The target was an N-acetyltransferase domain-containing protein from Gammaproteobacteria, and the sequence used may be only one domain of it. Enzymes of this family move an acetyl group from acetyl-CoA onto an amine.

Target sequence: MDFIIDRVENTGIYDSEIFELLSEVFVTGGFTSLETAKSIFEPSKVKSRGVLFVSKEINTNEMAGMVIVVPWTSSFSVKAKENECEMHLLGVSKKFRGHGLGRRLVEEALNFSKGSDLKKMILWTQKPMREAQNLYESHGFTQCGEMARNGIDFLVYERECT

The site was a run of target loop, Trp72 to Lys81: Trp72, Thr73, three serines (74, 75 and 77) around Phe76, then Val78, Lys79, Ala80 and Lys81. It offered exposed backbone, small hydroxyls, a few greasy patches and positive charge at Lys79 and Lys81. Every structure and every outcome below is a model's reading of the interface, computed and never measured at the bench.

The binder was a 94-residue helical miniprotein.

Starting design: SLSFEELREKMLRLQALEKEVLENGPEKEKAEEIIEIAQILEDFIDEKPEEAEKFFLAIRDEIGIQTEPENLFKKMKVVIKQTKEEFEEKLKKL

Predicted structure:
């Protein structure tokens, strides 16, 4: 299996593939209800959050994973302050796990942020998402707080981009 | 001076215009209207900052801004200014 990572607009990935990936990772994974997912994972909203990177298997053209870098000026930005950004919706399809794509997507997001002179990247993840927590910690993110949103507890992580 | 409801309608219109430009590319008429609305909002912020802060807090949920309340006003001041400057530059190329 061979993968590329690029901005979604350069990949030919269909909107339905974006929704299907997010549904697999977050709805089937038990983190988001299907009803909520239909609203918050609507592809035009997802793409409008920021810069969407996708991983694609080059022989089949299948979408394998995604991540969004959300600038502090985005209406979807929650915690980022001036010259900071957020990482949203990191996910890898079960079919394509075990090939280091989660790591590559995080690295792509960090490289983009450094190249854009952003100073800090912020994210939050649900407490049960231990694989994601381990991935972030291995890339220099440190836990800087907690938050509650709609009755769900999140760990907040940050990392300087430089 | 514009009422709360008139300012709210301007924000909703600005949002709709920005979405249209994102989907269909910039057009001269839409860029001009975006600049006009951004100017109205900048004037409001500058002339009545306490009212402007209350306004953005009041409409935050309706316009889908996810920013925490403590950061909202500072962010809106910068975003509105940047929006105006961005579209002034785009207009020169149209």
């Amino acid at each position: 299996m061979d993968f590329i990572i690029d901005r979604v607009e350069n990949t030919g990935i269909y909107d339905s593939e974006i929704f299907e990936l997010l549904s697999e990772v977050f709805v089937t994974g038990g983190f988001t209800s299907l009803e909520t997912a239909k609203s918050i994972f609507e592809p035009s909203k997802v793409k409008s959050r920021g810069v969407l990177f996708v991983s694609k298997e080059i022989n089949t053209n299948e979408m394998a994973g995604m991540v969004i870098v959300v600038p502090w000026t985005s209406s979807f930005s929650v915690k980022a302050k001036e010259n900071e950004c957020e990482m949203h919706l990191l996910g890898v399809s079960k079919k394509f796990r075990g090939h280091g794509l989660g790591r590559r997507l995080v690295e792509e997001a960090l490289n983009f942020s450094k190249g854009s002179d952003l100073k800090k990247m912020i994210l939050w993840t649900q407490k049960p998402m231990r694989e994601a927590q381990n991935l972030y910690e291995s890339h220099g993110f440190t836990q800087c707080g907690e938050m509650a949103r709609n009755g769900i507890d999140f760990l907040v992580y940050e990392r300087e981009c430089t | 001076s514009l009422s709360f409801e008139e300012l709210r309608e301007k924000m909703l219109r600005l949002q709709a215009l920005e979405k249209e430009v994102l989907e269909n590319g910039p057009e001269k008429e839409k860029a001009e209207e975006i600049i006009e609305i951004a100017q109205i909002l900048e004037d409001f912020i500058d002339e009545k900052p306490e009212e402007a802060e209350k306004f953005f807090l009041a409409i935050r949920d309706e316009i889908g801004i996810q920013t925490e309340p403590e950061n909202l006003f500072k962010k809106m001041k910068v975003v509105i200014k940047q929006t105006k400057e961005e579209f002034e530059e785009k207009l020169k190329k149209l």

Two parts of the binder met the site in the starting model. In a loop, the backbones of Gln66, Thr67 and Glu68 hydrogen-bonded with the backbones of target Ser75, Ser77 and Val78. On helix 4, Lys75, Val78 and Val79 covered target Trp72 and Thr73. This was the first working design.

The first mutant carried Leu22Glu/Lys75Ser. Leu22, on helix 1, had no steady target contact. Lys75, on helix 4, lay against target Trp72 and Thr73, and its side chain hydrogen-bonded to the backbone of Trp72 and Ser74. Leu22Glu/Lys75Ser likely disfavored complex formation, by a large margin, and the working design stayed as it was. The model found no binding pose it trusted. Serine is too short to replace lysine's reach, which may have mattered, but the two edits could not be separated here.

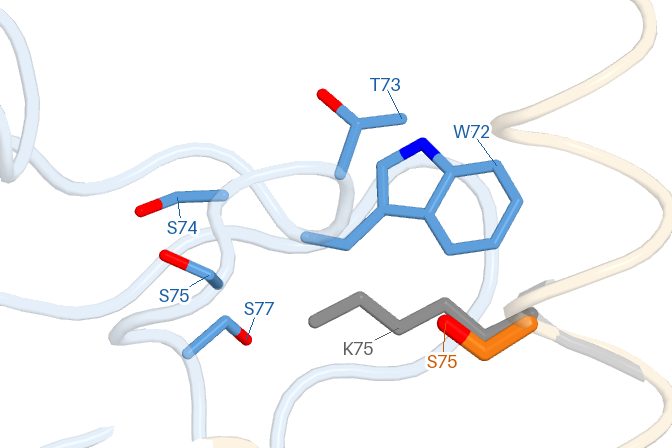
Close-up of Lys75Ser laid onto the earlier design's pose, with the old side chain in gray, the new one in orange and target Trp72, Thr73, Ser74, Ser75 and Ser77 in blue. Dashes in these pictures mark polar contacts in a single prediction; the text counts only contacts that most of the models share.

Next came Thr67Lys, in the binding loop. Besides its backbone pairing with target Ser77, Thr67 used its side chain to hydrogen-bond to that residue's backbone. The Thr67Lys variant behaved as a badly compromised binder in the prediction, and Thr67 was kept. No dependable arrangement against the target emerged. A plausible reason is that a long, charged side chain did not suit a spot filled by a small hydroxyl, with target Lys79 not far along the loop.

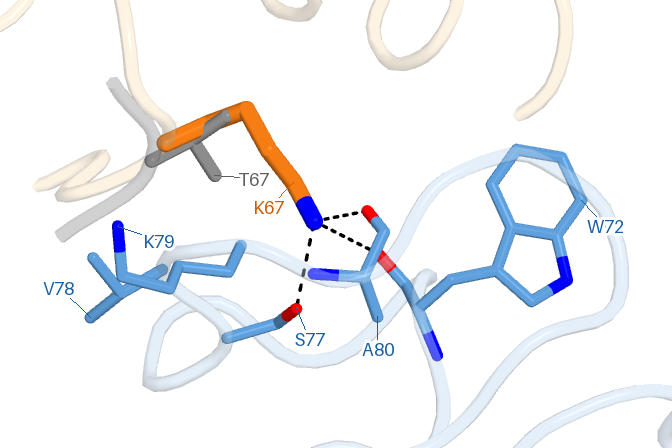
Close-up of Thr67Lys with target Trp72, Ser77, Val78, Lys79 and Ala80.

Lys75Arg tested a swap that preserved positive charge. The lysine still packed against target Trp72 and Thr73 and hydrogen-bonded to the backbone of Trp72 and Ser74. Introduced into the working design, Lys75Arg was predicted to produce a large loss in binding, so the lysine stayed. The modelled complex lost its definition. Charge alone was evidently not enough in the model; arginine's bulkier head group may have fitted poorly.

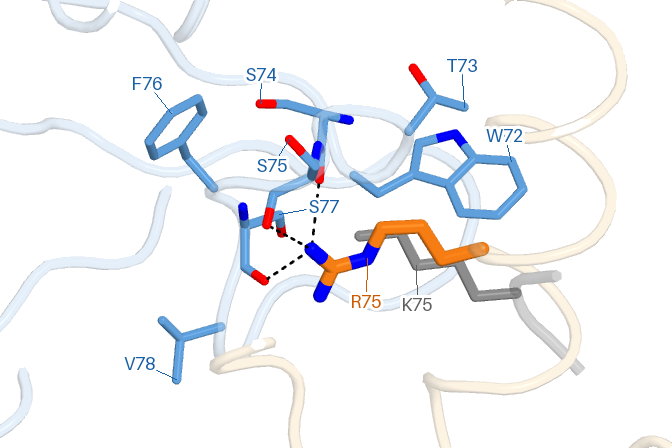
Close-up of Lys75Arg with target Trp72, Thr73, Ser74, Ser75, Phe76, Ser77 and Val78.

The next mutant, Leu7Arg/Glu32Lys, changed helix 1 and helix 2. Neither old residue had a steady contact with the target. Binding outlook for Leu7Arg/Glu32Lys: likely neutral, and the working design was not replaced. Neither new side chain reached the target steadily, which fits the lack of change.

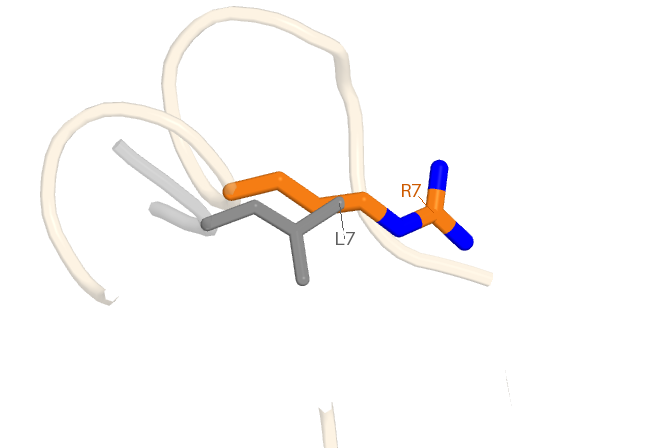
Close-up of Leu7Arg, where no target residue is close enough to be drawn.

Thr67Tyr returned to the loop, where Thr67 still made its backbone pairing and side-chain hydrogen bond to target Ser77. Per the model, Thr67Tyr probably lowered affinity for the target a great deal, and it was dropped. The prediction no longer held the two chains in a convincing arrangement. Tyrosine also has a hydroxyl, so size looked like the likelier problem: its ring is far larger than threonine's side chain.

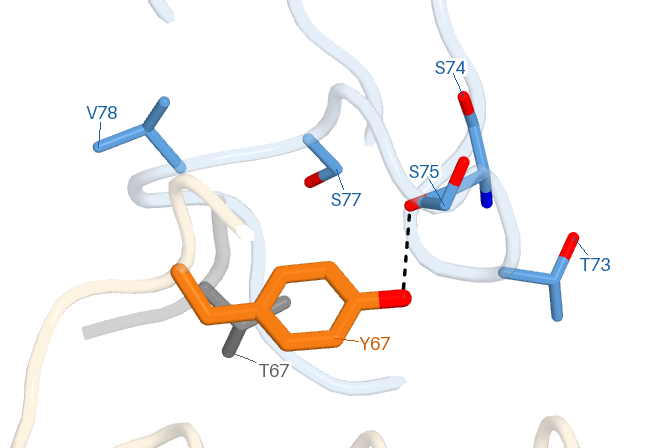
Close-up of Thr67Tyr with target Thr73, Ser74, Ser75, Ser77 and Val78.

Thr67Ser tried the smaller hydroxyl residue at the same place, against the same two contacts with Ser77. Thr67Ser likely favored complex formation, a plain improvement, and became the new working design. Ser67 kept both hydrogen bonds. Elsewhere, the binder's Ile65 now packed against target Ser75, and Lys75 gained a hydrogen bond to Ser77. Losing one methyl group may have let the loop settle closer, though the contacts do not prove it.

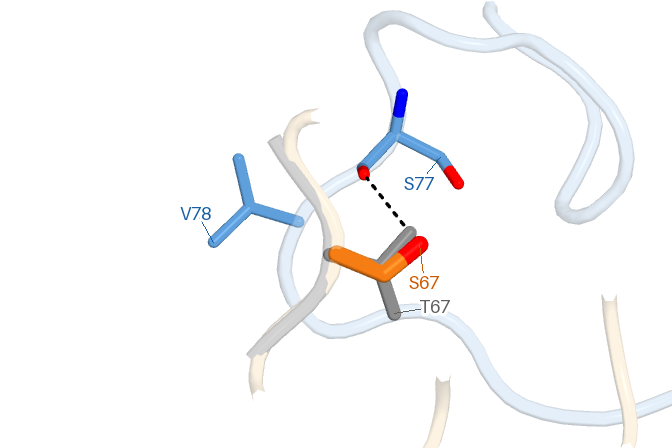
Close-up of Thr67Ser with target Ser77 and Val78.

Lys75Ser was then tried by itself. In the updated working design, Lys75 packed on target Trp72 and Thr73 and hydrogen-bonded to the backbone of Ser74 and to Ser77. The Lys75Ser variant behaved as a much weaker binder in the model, and the lysine was retained. Again the pose could not be trusted. With no companion edit, this one was enough for a large predicted loss here, probably because serine gives up both the length and the charge of lysine.

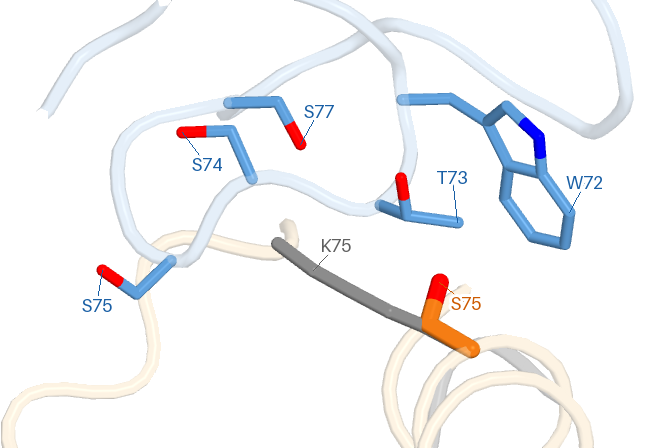
Close-up of Lys75Ser laid onto the earlier design's pose, with target Trp72, Thr73, Ser74, Ser75 and Ser77.

Ile65Thr changed the loop residue that had begun packing on target Ser75. Introduced into the working design, Ile65Thr was predicted to produce a large loss in binding, and Ile65 remained. The model offered no reliable placement for the mutant. Threonine is smaller and more polar than isoleucine, so it probably covered the target less well.

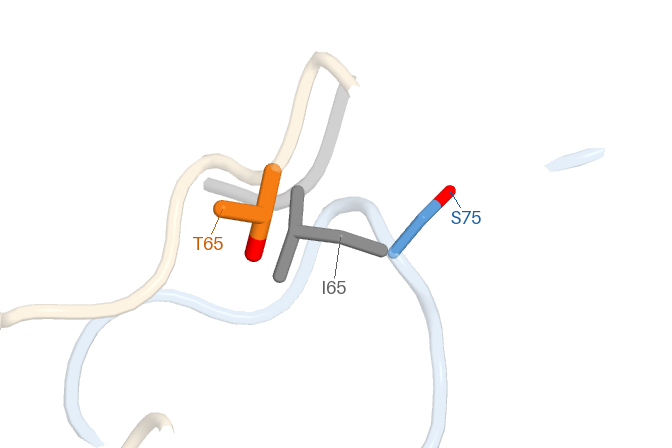
Close-up of Ile65Thr with target Ser75.

Gly64Leu altered the next residue back along the loop, where Gly64 only grazed target Ser75. Binding outlook for Gly64Leu: likely negative, and strongly so; the glycine stayed. The interface was not resolved with any confidence. Glycine has no side chain, so a bulky leucine may have crowded the loop or the nearby target surface.

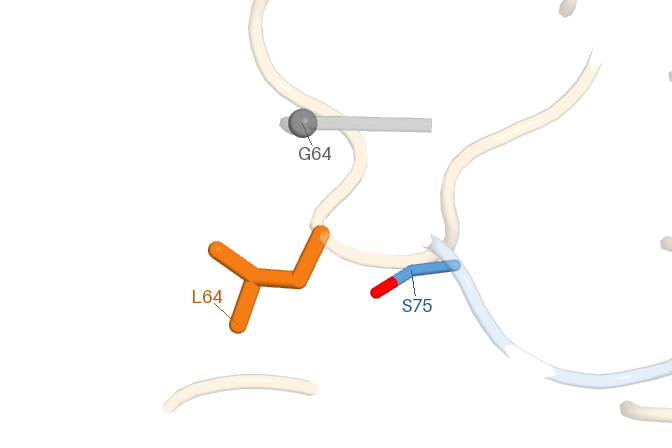
Close-up of Gly64Leu laid onto the earlier design's pose, with target Ser75.

Gln66Glu followed, one residue past Ile65. Gln66 paired backbone to backbone with target Ser75, packed on Ser75 and Phe76, and hydrogen-bonded to target Arg149. Per the model, Gln66Glu probably did not alter affinity, and the working design kept its glutamine. Glu66 held the backbone pairing and the packing on Phe76, but no longer packed on Ser75. It met Arg149 through a salt bridge instead, a reasonable exchange of one polar contact for another.

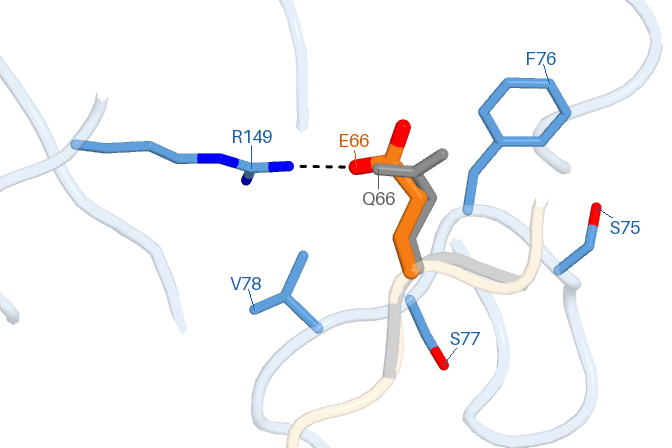
Close-up of Gln66Glu with target Ser75, Phe76, Ser77, Val78 and Arg149.

Lys75Tyr put an aromatic ring where Lys75 packed on target Trp72 and Thr73 and hydrogen-bonded to Ser77 and the backbone of Ser74. Lys75Tyr likely disfavored complex formation by a wide margin, and was not carried forward. The predicted complex came apart into uncertainty. A ring might have been expected to suit Trp72, but tyrosine lacks lysine's flexible, charged end.

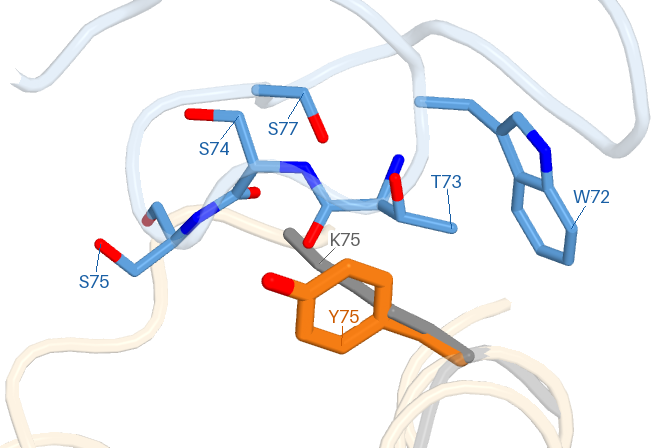
Close-up of Lys75Tyr laid onto the earlier design's pose, with target Trp72, Thr73, Ser74, Ser75 and Ser77.

The Lys74Ala/Phe87Asn mutant changed two helix 4 positions. Lys74 formed a salt bridge with target Glu82; Phe87 had no steady target contact. The Lys74Ala/Phe87Asn variant behaved as an improved binder in the prediction, and both edits entered the working design. Ala74 made only slight contact with target Trp72, and Asn87 still made none that lasted. The neighboring Lys75 gained a hydrogen bond to the backbone of Trp72. The gain came despite a lost salt bridge, and the contacts do not show which edit was responsible.

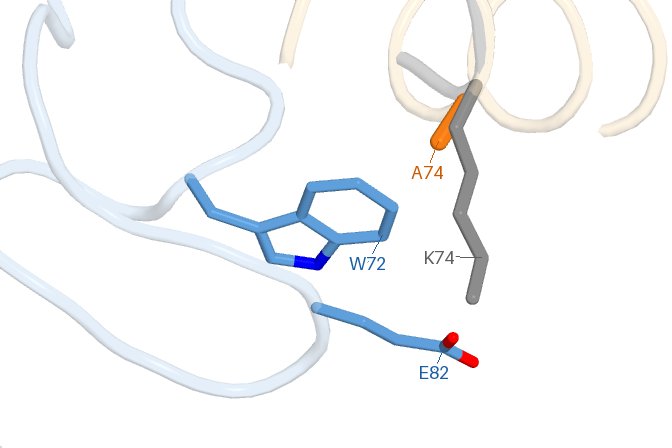
Close-up of Lys74Ala with target Trp72 and Glu82.

Ile65Lys revisited the loop position where isoleucine packed on target Ser75. Introduced into the working design, Ile65Lys was predicted to produce a large loss in binding, and isoleucine stayed. Lys65 still packed on Ser75 and even added a hydrogen bond to it, but the binder's Lys75 lost its hydrogen bonds to the backbone of Trp72 and Ser77. A second positive charge may have disturbed the arrangement around Lys75; the new local contact did not make up for it.

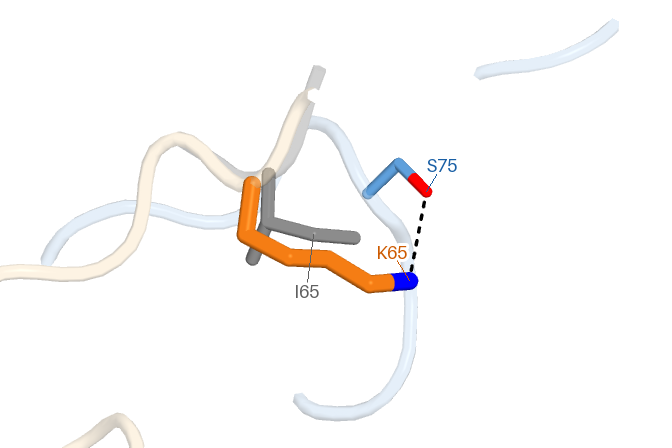
Close-up of Ile65Lys with target Ser75.

Glu68Leu tested the loop's acidic residue. Glu68 paired backbone to backbone with target Val78, packed on it, and formed a salt bridge with Lys79. Binding outlook for Glu68Leu: likely negative, again by a large margin, so the glutamate was kept. Leu68 preserved the backbone pairing and packed on both Val78 and Lys79. What it lacked was the negative charge, and loss of the salt bridge is the simplest explanation.

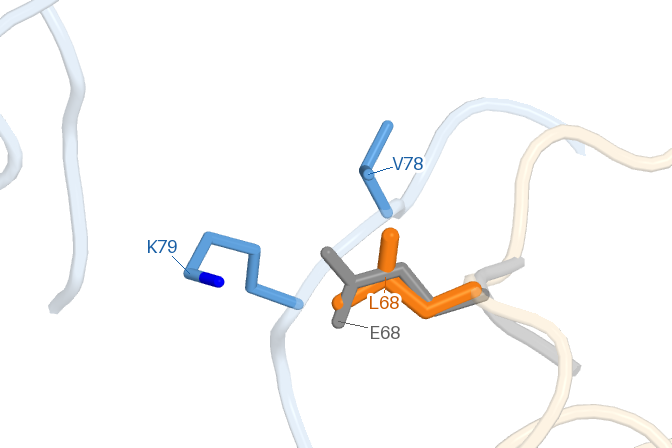
Close-up of Glu68Leu with target Val78 and Lys79.

Ile65Tyr placed an aromatic residue where Ile65 packed on target Ser75. Per the model, Ile65Tyr probably boosted affinity for the target, a plain gain, and it joined the working design. Tyr65 still packed on Ser75. Asn71, at the start of helix 4, gained a side-chain hydrogen bond to the backbone of Val78, while Gln66 no longer packed on Ser75. The broad ring may simply have covered the loop better than isoleucine.

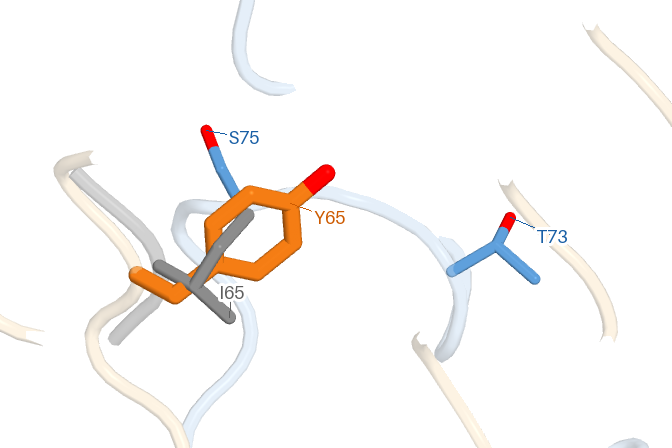
Close-up of Ile65Tyr with target Thr73 and Ser75.

Lys75Leu/Gln82His again changed helix 4. Lys75 now hydrogen-bonded to the backbone of Trp72, Ser74 and Ser77 and packed on Trp72 and Thr73; Gln82 made only marginal contact with Thr73. Lys75Leu/Gln82His likely disfavored complex formation, heavily, and the working design was left alone. No credible pose survived. Leucine can pack but cannot form lysine's hydrogen bonds, a probable cause, though the histidine edit came with it.

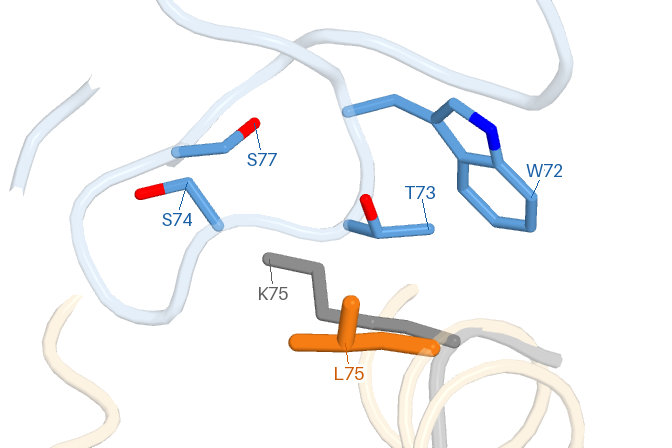
Close-up of Lys75Leu laid onto the earlier design's pose, with target Trp72, Thr73, Ser74 and Ser77.

The best design overall was therefore the one reached with Ile65Tyr, which also carried Thr67Ser, Lys74Ala and Phe87Asn. It was predicted to be far better than the starting design, with a confident modelled interface.

Final design: SLSFEELREKMLRLQALEKEVLENGPEKEKAEEIIEIAQILEDFIDEKPEEAEKFFLAIRDEIGYQSEPENLFAKMKVVIKQTKEENEEKLKKL

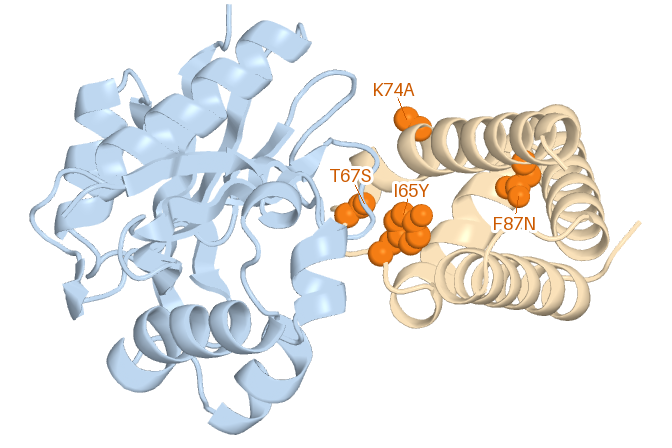
The whole final complex, with the target in pale blue, the binder in pale orange and the side chains that differ from the start as orange spheres.

For this target, the predictions favor a binder loop that pairs with the backbone of Ser75, Ser77 and Val78, backed by a helix over Trp72 and Thr73. Position 75 is the most demanding: they favor lysine, whose side chain both packs and hydrogen-bonds to the loop backbone. Arginine, serine and tyrosine each failed there, as did leucine alongside a second edit. Position 67 wants a small hydroxyl residue, serine over threonine, and neither lysine nor tyrosine.

Position 65 favors a large side chain with greasy surface, tyrosine over isoleucine, rather than threonine or charged lysine. Position 68 favors an acid facing Lys79; leucine packed there but lost heavily. Position 66 accepts glutamine or glutamate, both able to meet Arg149. Glycine is favored at 64, where leucine was the only alternative tried. Asn71, Val78 and Val79 contribute contacts but were never varied, so their needs remain untested. Alanine at 74 and asparagine at 87 are favored only as a pair. Above all, the predictions advise against adding bulk or charge to the loop without regard to its fit, or trading away Lys75.